# Mutating a minibinder against the lambda side tail fibre

The target is side tail fibre-repeat-2 of Stf from bacteriophage lambda.

Target sequence: MTTYYVNELSGLYSLPVVKPSATTGVGGRLRRYSGSITLNTQTTADTIVVAQIPAGADFAFGVITSSVSLGTSTVAIGYAGATGAYRAAATFTATDTPTPFGVTAAVKAAPLLTEQQVFITIGVASLPASGTLVVDLYFANV

Starting binder: SNSRRRWRRVTLALRVMHDLRQEYRKGSGKSDEEIFKEAVKILSEYFSENQIRFMFDFMMQMSDERQEMIIEAMMEHAQ

Predicted starting complex, target first:
């Protein structure tokens, strides 16, 4: 069981640097949280932390990009108790192609009630032995 | 950079889908599947049909306002 942190968090094991933003509803400026991880055969028992997101943040969408096909592995993106809140568990086989993800019928965007660690959950198979996976998350009210 | 070029390409794909849906809403009578097939014709040089389907399904679940917000954010990043 290994917890991996994206490169942007490697010197800090808890929180990304988050600049204050004006409090706005939908239509305000979005904050981008970006994390990259070197693929190294991370298993279904491993966790990859992408970002620490403050309370009150309202998820808009995300973008997933990989230099290699993730094969039969599934990737879910979310937080504790809702590991697929932002991206339901699904394969991702496109290469070098930023791919948006987000709102599903099962998860309507609501502002976070508490600060949350957002992480990747791996299913079905281990991730590839090499390559780079990038996840971008866009939030309002940050 | 090559990363920015790829990002711009995806942003263009999302804009194409947004614009095609606007044509549908003007009462053109096109079904979602007809709109998808037009998106494939435009975007197949750059994306596989599976990639286009995924982006299309993502966008068609969004309101016009949210589509515009996503496209704006991605354009800003690409700059």
């Amino acid at each position: 069981m290994t917890t991996y942190y994206v490169n942007e968090l490697s010197g800090l094991y808890s929180l990304p640097v988050v600049k204050p933003s004006a409090t706005t509803g939908v239509g305000g400026r979005l904050r981008r949280y970006s994390g990259s991880i070197t693929l190294n055969t991370q298993t279904t028992a491993d966790t990859i932390v992408v970002a620490q997101i403050p309370a009150g943040a309202d998820f808009a969408f995300g973008v997933i990009t990989s230099s290699v096909s993730l094969g039969t592995s599934t990737v879910a993106i979310g937080y504790a108790g809702a590991t697929g809140a932002y991206r339901a568990a699904a394969t991702f086989t496109a290469t070098d192609t930023p791919t948006p993800f987000g709102v599903t019928a099962a998860v309507k965007a609501a502002p976070l009630l508490t600060e949350q660690q957002v992480f990747i959950t791996i299913g079905v198979a281990s991730l590839p032995a090499s390559g780079t996976l990038v996840v971008d998350l866009y939030f309002a009210n940050v | 950079s090559n990363s920015r070029r790829r990002w711009r390409r995806v942003t263009l794909a999302l804009r194409v889908m947004h614009d095609l849906r606007q044509e549908y809403r003007k009462g053109s009578g096109k079904s979602d599947e007809e709109i998808f097939k037009e998106a494939v014709k435009i975007l197949s040089e750059y994306f596989s049909e599976n990639q286009i389907r995924f982006m299309f399904d993502f966008m068609m679940q969004m309101s016009d306002e949210r589509q515009e917000m996503i496209i704006e954010a991605m354009m800003e990043h690409a700059q």

Every structure and ranking here is a computed prediction, not a measurement.

## 1. W7R

The binder's Trp7, in helix 1, rests against target Val63, Pro98 and Asp136. Changing it to arginine is predicted to weaken binding greatly, and the mutant has no reliable docked position. Arginine could in principle pair with Asp136, but losing the nonpolar cover over Val63 and Pro98 probably matters more.

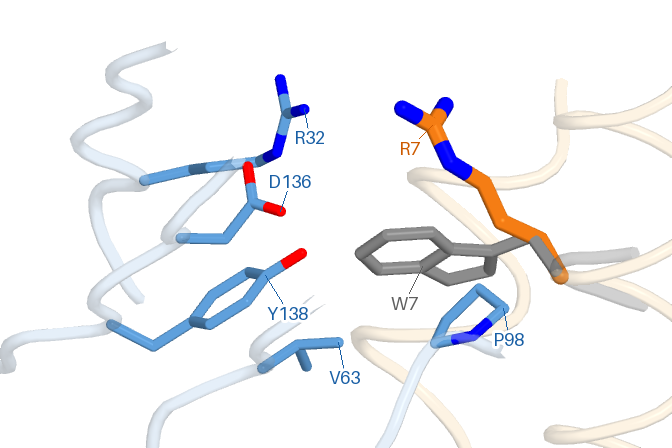
W7R overlaid on the earlier pose, with the old side chain gray, the new one orange, and target Arg32, Val63, Pro98, Asp136 and Tyr138 blue. These views use one predicted model apiece and draw its polar contacts as dashes; the discussion ignores those that don't recur across predictions.

## 2. W7N, R66L, H77E

Binder Trp7 now changes along with two helix 4 residues: Arg66, which grazes target Phe59 and Ala60, and His77, which hydrogen-bonds to target Arg32. This mutant ranks far below the start, with no dependable pose. A small, polar asparagine seems a poor substitute for tryptophan, though the three effects cannot be separated.

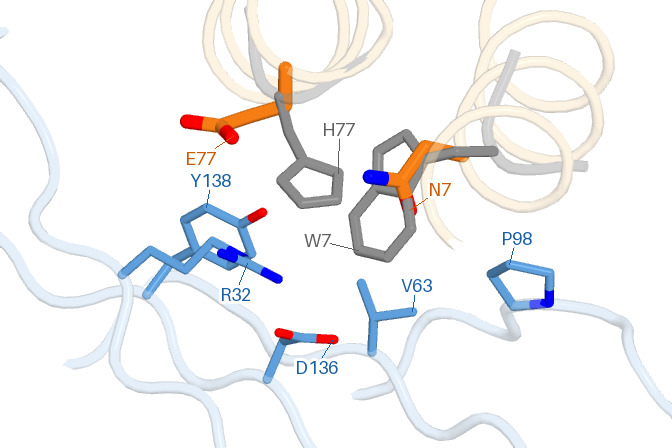
W7N and H77E overlaid on the earlier pose, near target Arg32, Val63, Pro98, Asp136 and Tyr138.

## 3. V10T

Val10, in binder helix 1, touches Pro98 in a target loop. With threonine, predicted binding is stronger, making this the best design so far.

Thr10 keeps the contact and adds a hydrogen bond to the Pro98 backbone, while binder Phe58 and Gln61 pick up target Val103. Threonine has nearly the shape of valine, so it likely gains the bond without disturbing the fit.

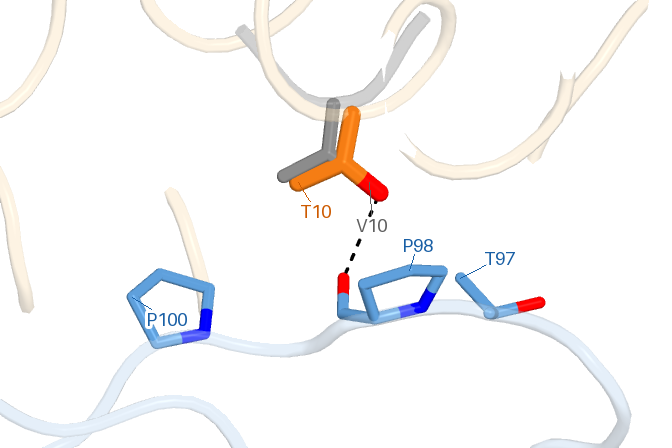
V10T beside target Thr97, Pro98 and Pro100.

## 4. L14A

One turn along the same helix, binder Leu14 lies against target Pro100. Trimming it to alanine drops the design far down the ranking and leaves its placement uncertain. A lone methyl group presumably cannot reach the proline ring, and it may also leave a gap between the binder's helices.

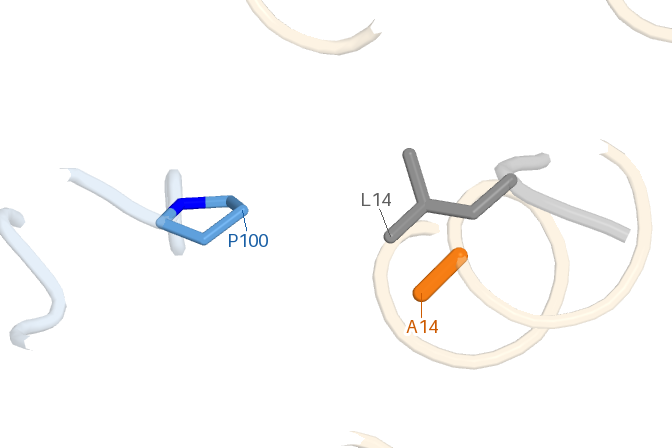
L14A next to target Pro100.

## 5. Q51S

Gln51, in binder helix 3, hydrogen-bonds to target Thr97. Serine leaves predicted binding about the same and is not carried forward.

Ser51 loses that bond and only brushes target Ala94. Elsewhere, binder Gln61 bonds to target Thr104 and binder Arg66 meets target Val107, while the Val103 contacts disappear. Either the original bond is worth little or these shifts compensate for it.

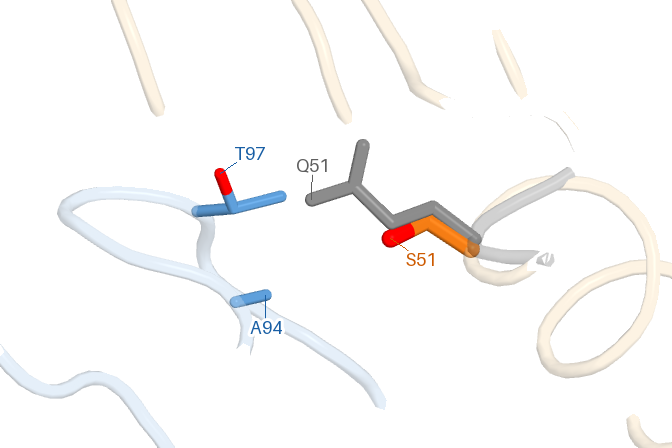
Q51S with target Ala94 and Thr97.

## 6. F58L

The ring of binder Phe58, also in helix 3, sits against target Pro100, Phe101 and Val103. Predicted binding is much weaker with leucine, and no trustworthy complex emerges. Leucine is still hydrophobic, which suggests that this patch needs the size and flat face of a phenyl ring.

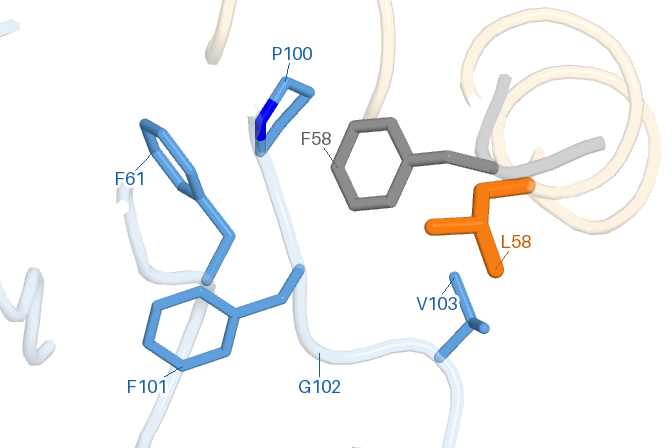
F58L overlaid on the earlier pose, among target Phe61, Pro100, Phe101, Gly102 and Val103.

## 7. R6M, M69H, A73G

Binder Arg6 forms a salt bridge with target Asp96. In binder helix 4, Met69 touches target Leu30, and Ala73 meets target Phe61 and Tyr138. Mutating all three is predicted to weaken binding sharply, leaving no clear pose. The lost charge, the more polar histidine and a helix-loosening glycine could each contribute.

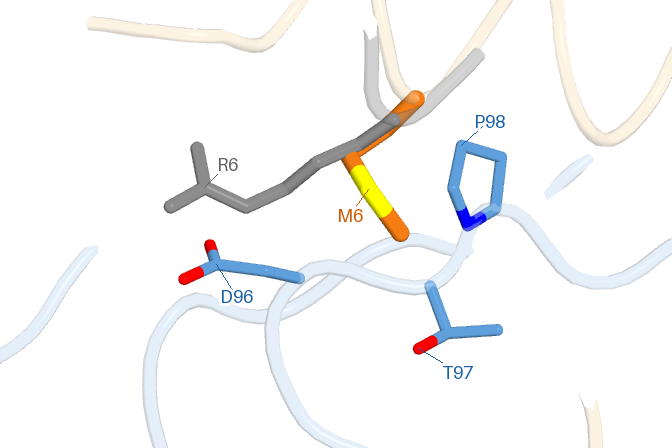
R6M beside target Asp96, Thr97 and Pro98.

## 8. W7H

Histidine takes the place of binder Trp7 over target Val63, Pro98 and Asp136. The mutant ranks far lower and cannot be placed reliably. An aromatic ring alone is apparently not enough: like arginine and asparagine, histidine may be too polar for the valine and proline beneath it.

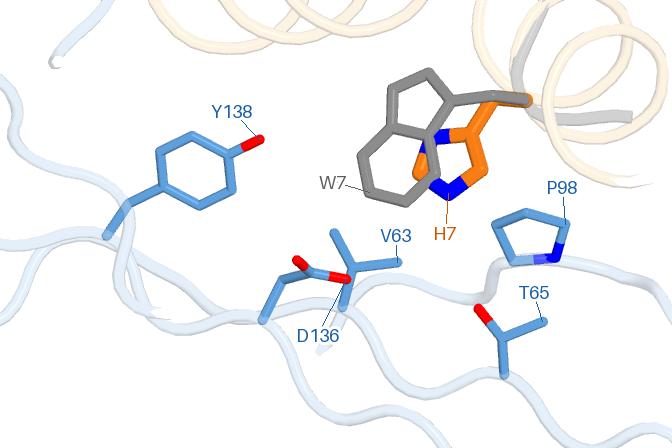
W7H overlaid on the earlier pose, with target Val63, Thr65, Pro98, Asp136 and Tyr138.

## 9. F58Y

This mutation adds a hydroxyl to binder Phe58, the ring contacting target Pro100, Phe101 and Val103. Predicted binding becomes much weaker, with no settled pose to inspect. The hydroxyl may lack room or a hydrogen-bond partner. Together with F58L, this suggests a closely fitted, nonpolar site.

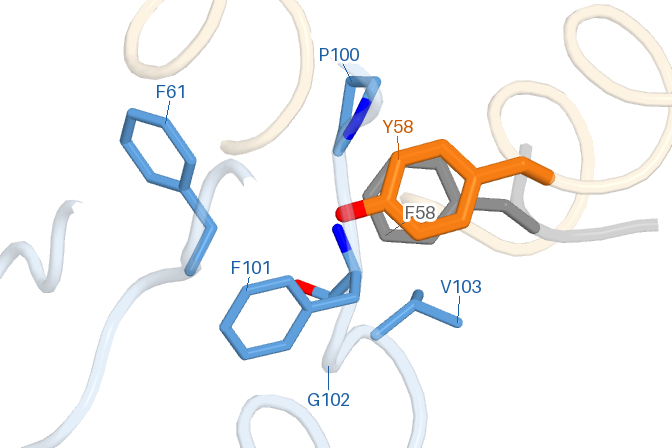
F58Y among target Phe61, Pro100, Phe101, Gly102 and Val103.

## 10. M55F

Met55, in binder helix 3, makes only glancing contact with target Pro100. Phenylalanine is predicted to strengthen binding, and it joins Thr10 in the best design so far.

Phe55 lies against both Thr99 and Pro100 of the target. Binder Gln61 moves onto target Thr104, and the Val103 contacts are lost. The broad, rigid ring probably fills space that methionine leaves open.

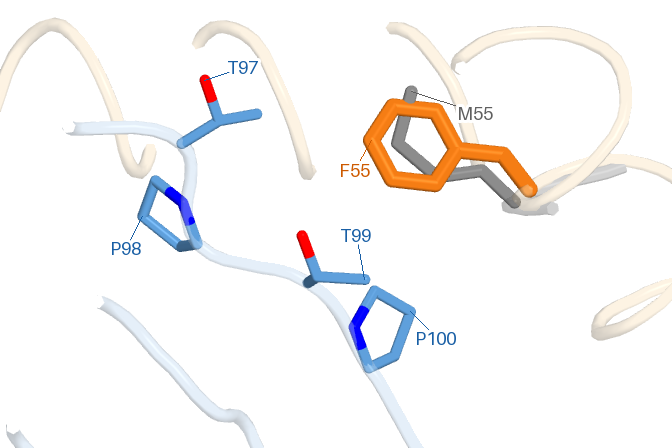
M55F alongside target Thr97, Pro98, Thr99 and Pro100.

## 11. T10V, F55M, M62K

Binder Thr10, bonded to target Pro98, and binder Phe55, on target Thr99 and Pro100, revert to their starting residues. Met62, a binder loop residue with no lasting target contact, becomes lysine. The combination ranks far lower and lacks a credible pose.

Undoing two favorable mutations likely explains part of the drop. The lysine may add to it, since it is the only difference from the starting binder, which does have a modelled interface.

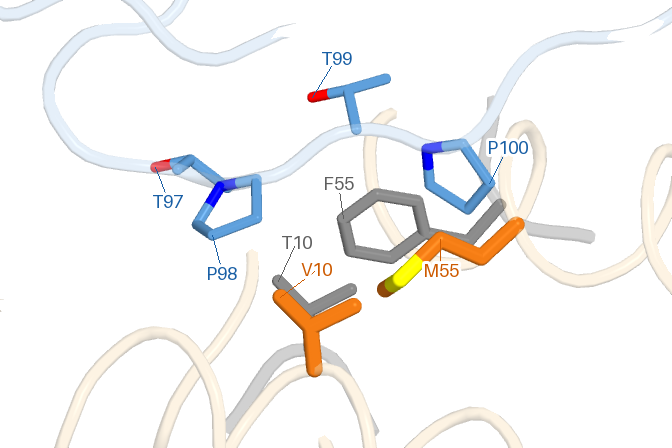
T10V and F55M with target Thr97, Pro98, Thr99 and Pro100.

## 12. R66Y

In the best design so far, binder Arg66 hydrogen-bonds to the backbone of target Ala60. Predicted binding is weaker with tyrosine, so arginine stays.

Tyr66 also bonds to that backbone. Binder Phe58, Gln61 and Met62 gain contact with target Val103, while Gln61 leaves target Thr104. These contacts do not clearly explain the decline.

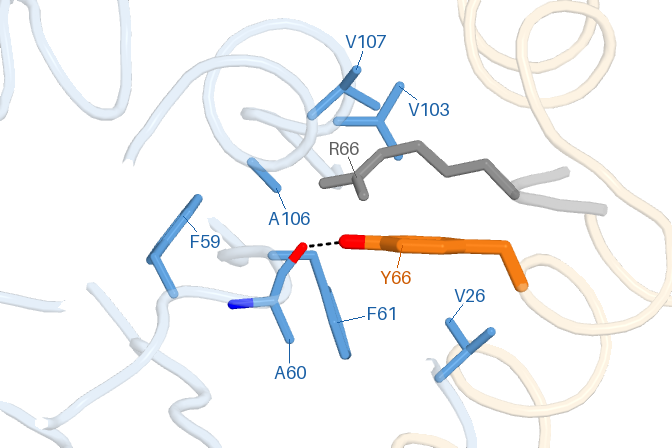
R66Y near target Phe59, Ala60, Phe61, Val103 and Val107.

## 13. H77N

Binder His77 leans on target Arg32 and hydrogen-bonds to it. The asparagine mutant ranks about level with the best design so far, and histidine is retained. Asn77 preserves both interactions, and binder Phe58 regains target Val103. An amide can accept a hydrogen bond much as histidine does, which may make them interchangeable here.

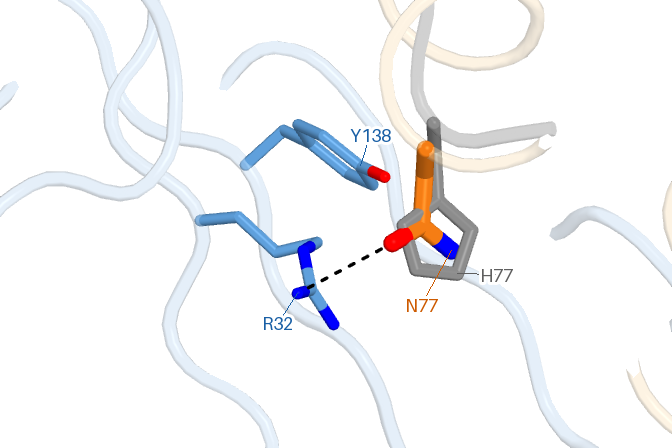
H77N with target Arg32 and Tyr138.

## 14. F55Y

Binder Phe55 covers target Thr99 and Pro100. Adding a hydroxyl to its ring is predicted to weaken binding severely.

Tyr55 keeps only Pro100. In binder helix 1, Arg6 and Thr10 lose their packing against target Pro98, and Leu14 loses Pro100. New contacts from binder Phe54 to Pro100, and from binder Phe58 and Gln61 to target Val103, do not make up for this. The hydroxyl may be nudging helix 1 out of position.

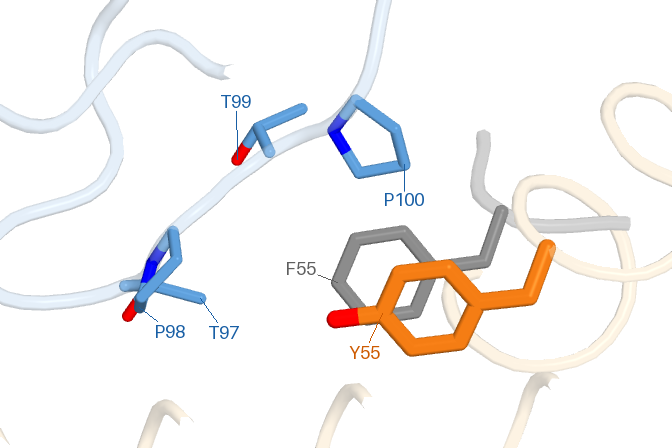
F55Y beside target Thr97, Pro98, Thr99 and Pro100.

## 15. W7M, F54L, M62F

Three binder residues change: Trp7, on target Val63, Pro98 and Asp136; Phe54, on target Thr99; and Met62, which has no consistent partner. The mutant ranks higher, and all three mutations carry forward.

Met7 holds Val63 and Pro98 but not Asp136, Leu54 has no regular target contact, and Phe62 reaches target Val107. Binder Phe58 gains target Phe61, and binder Gln61 trades packing on target Thr104 for hydrogen bonds to the backbone of Gly102 and Thr104. Methionine plausibly supplies the nonpolar surface that the polar replacements lack, while Phe62 extends the interface, but no single mutation can be credited.

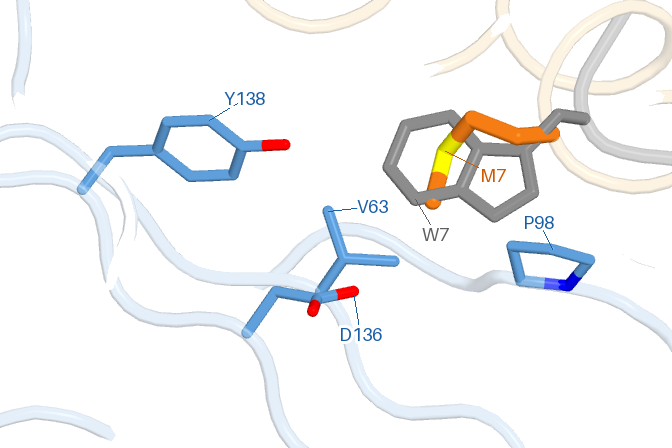
W7M with target Val63, Pro98, Asp136 and Tyr138.

## 16. A73L

The methyl group of binder Ala73 tucks against target Phe61 and Tyr138. Leucine ranks lower and is dropped. It touches the same two rings, but binder Met69 loses target Leu30. The extra bulk may prop helix 4 away from the surface.

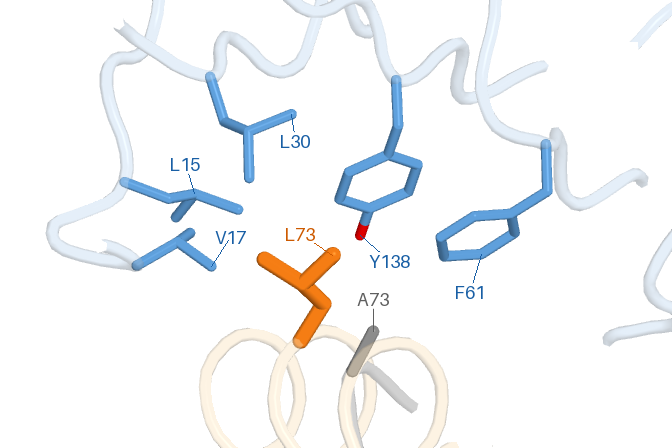
A73L among target Leu15, Val17, Leu30, Phe61 and Tyr138.

## 17. F55R

Arginine replaces binder Phe55 over target Thr99 and Pro100. Predicted binding is far weaker, even though Arg55 touches Pro100 and hydrogen-bonds to Thr99 and the target's Pro98 backbone. Those bonds probably cannot repay the cost of losing the ring and pulling a charged group out of water.

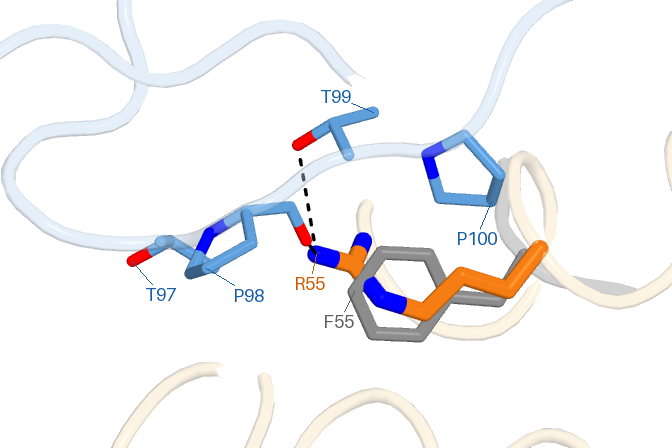
F55R next to target Thr97, Pro98, Thr99 and Pro100.

## 18. M74A

Met74, in binder helix 4, presses on target Phe61. Shortening it to alanine is predicted to weaken binding greatly, and the binder's position becomes uncertain. This site seems to need a long nonpolar side chain, whereas neighboring position 73, facing the same ring, does better with alanine than with leucine.

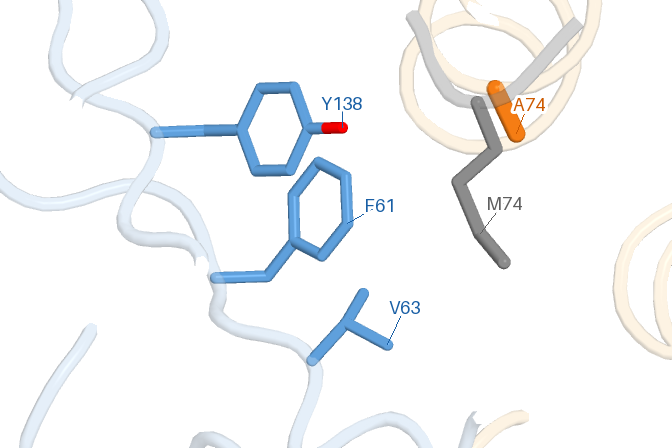
M74A overlaid on the earlier pose, near target Phe61, Val63 and Tyr138.

## 19. R6Y

Binder Arg6 lies along target Asp96 and Pro98, forming a salt bridge with the aspartate. With tyrosine, predicted binding is essentially unchanged, and the mutation is not kept. Tyr6 touches both residues without the salt bridge, and binder His77 loses a hydrogen bond to target Tyr138. Packing may therefore be able to stand in for charge at position 6.

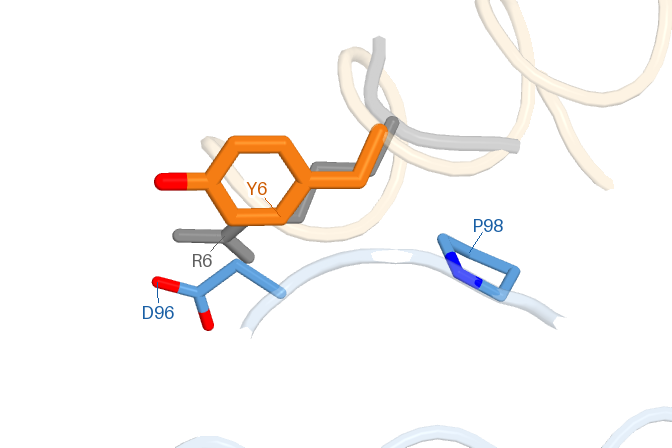
R6Y beside target Asp96 and Pro98.

## What this target wants from a binder

The best design overall carries W7M, V10T, F54L, M55F and M62F. It ranks far above the start, and its interface is predicted with confidence.

Final binder: SNSRRRMRRTTLALRVMHDLRQEYRKGSGKSDEEIFKEAVKILSEYFSENQIRLFFDFMMQFSDERQEMIIEAMMEHAQ

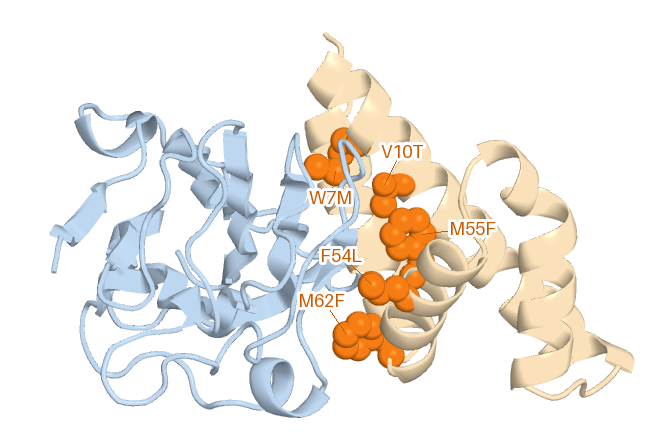
The final complex, with the target pale blue, the binder pale orange and the side chains that differ from the start as orange spheres.

The predictions favor closely fitted nonpolar contact around target Pro98, Pro100 and Phe61. On the binder, that means phenylalanine at 55 and 58, leucine at 14, methionine at 74 and a compact alanine at 73. Position 7 does best with a sizeable hydrophobic side chain over target Val63 and Pro98. Methionine serves there, although it is tested only together with binder Leu54 and Phe62.

Polar groups are favored where they add a hydrogen bond without changing the shape, as binder Thr10 does with the target's Pro98 backbone. Arginine is preferred to tyrosine at binder position 66. Positions 6, 51 and 77 look more forgiving, accepting tyrosine, serine and asparagine respectively.

The changes to avoid, by these predictions, are polar or charged residues at binder position 7, tyrosine or arginine at 55, tyrosine or leucine at 58, trimming 14 or 74 to alanine, and extra bulk at 73.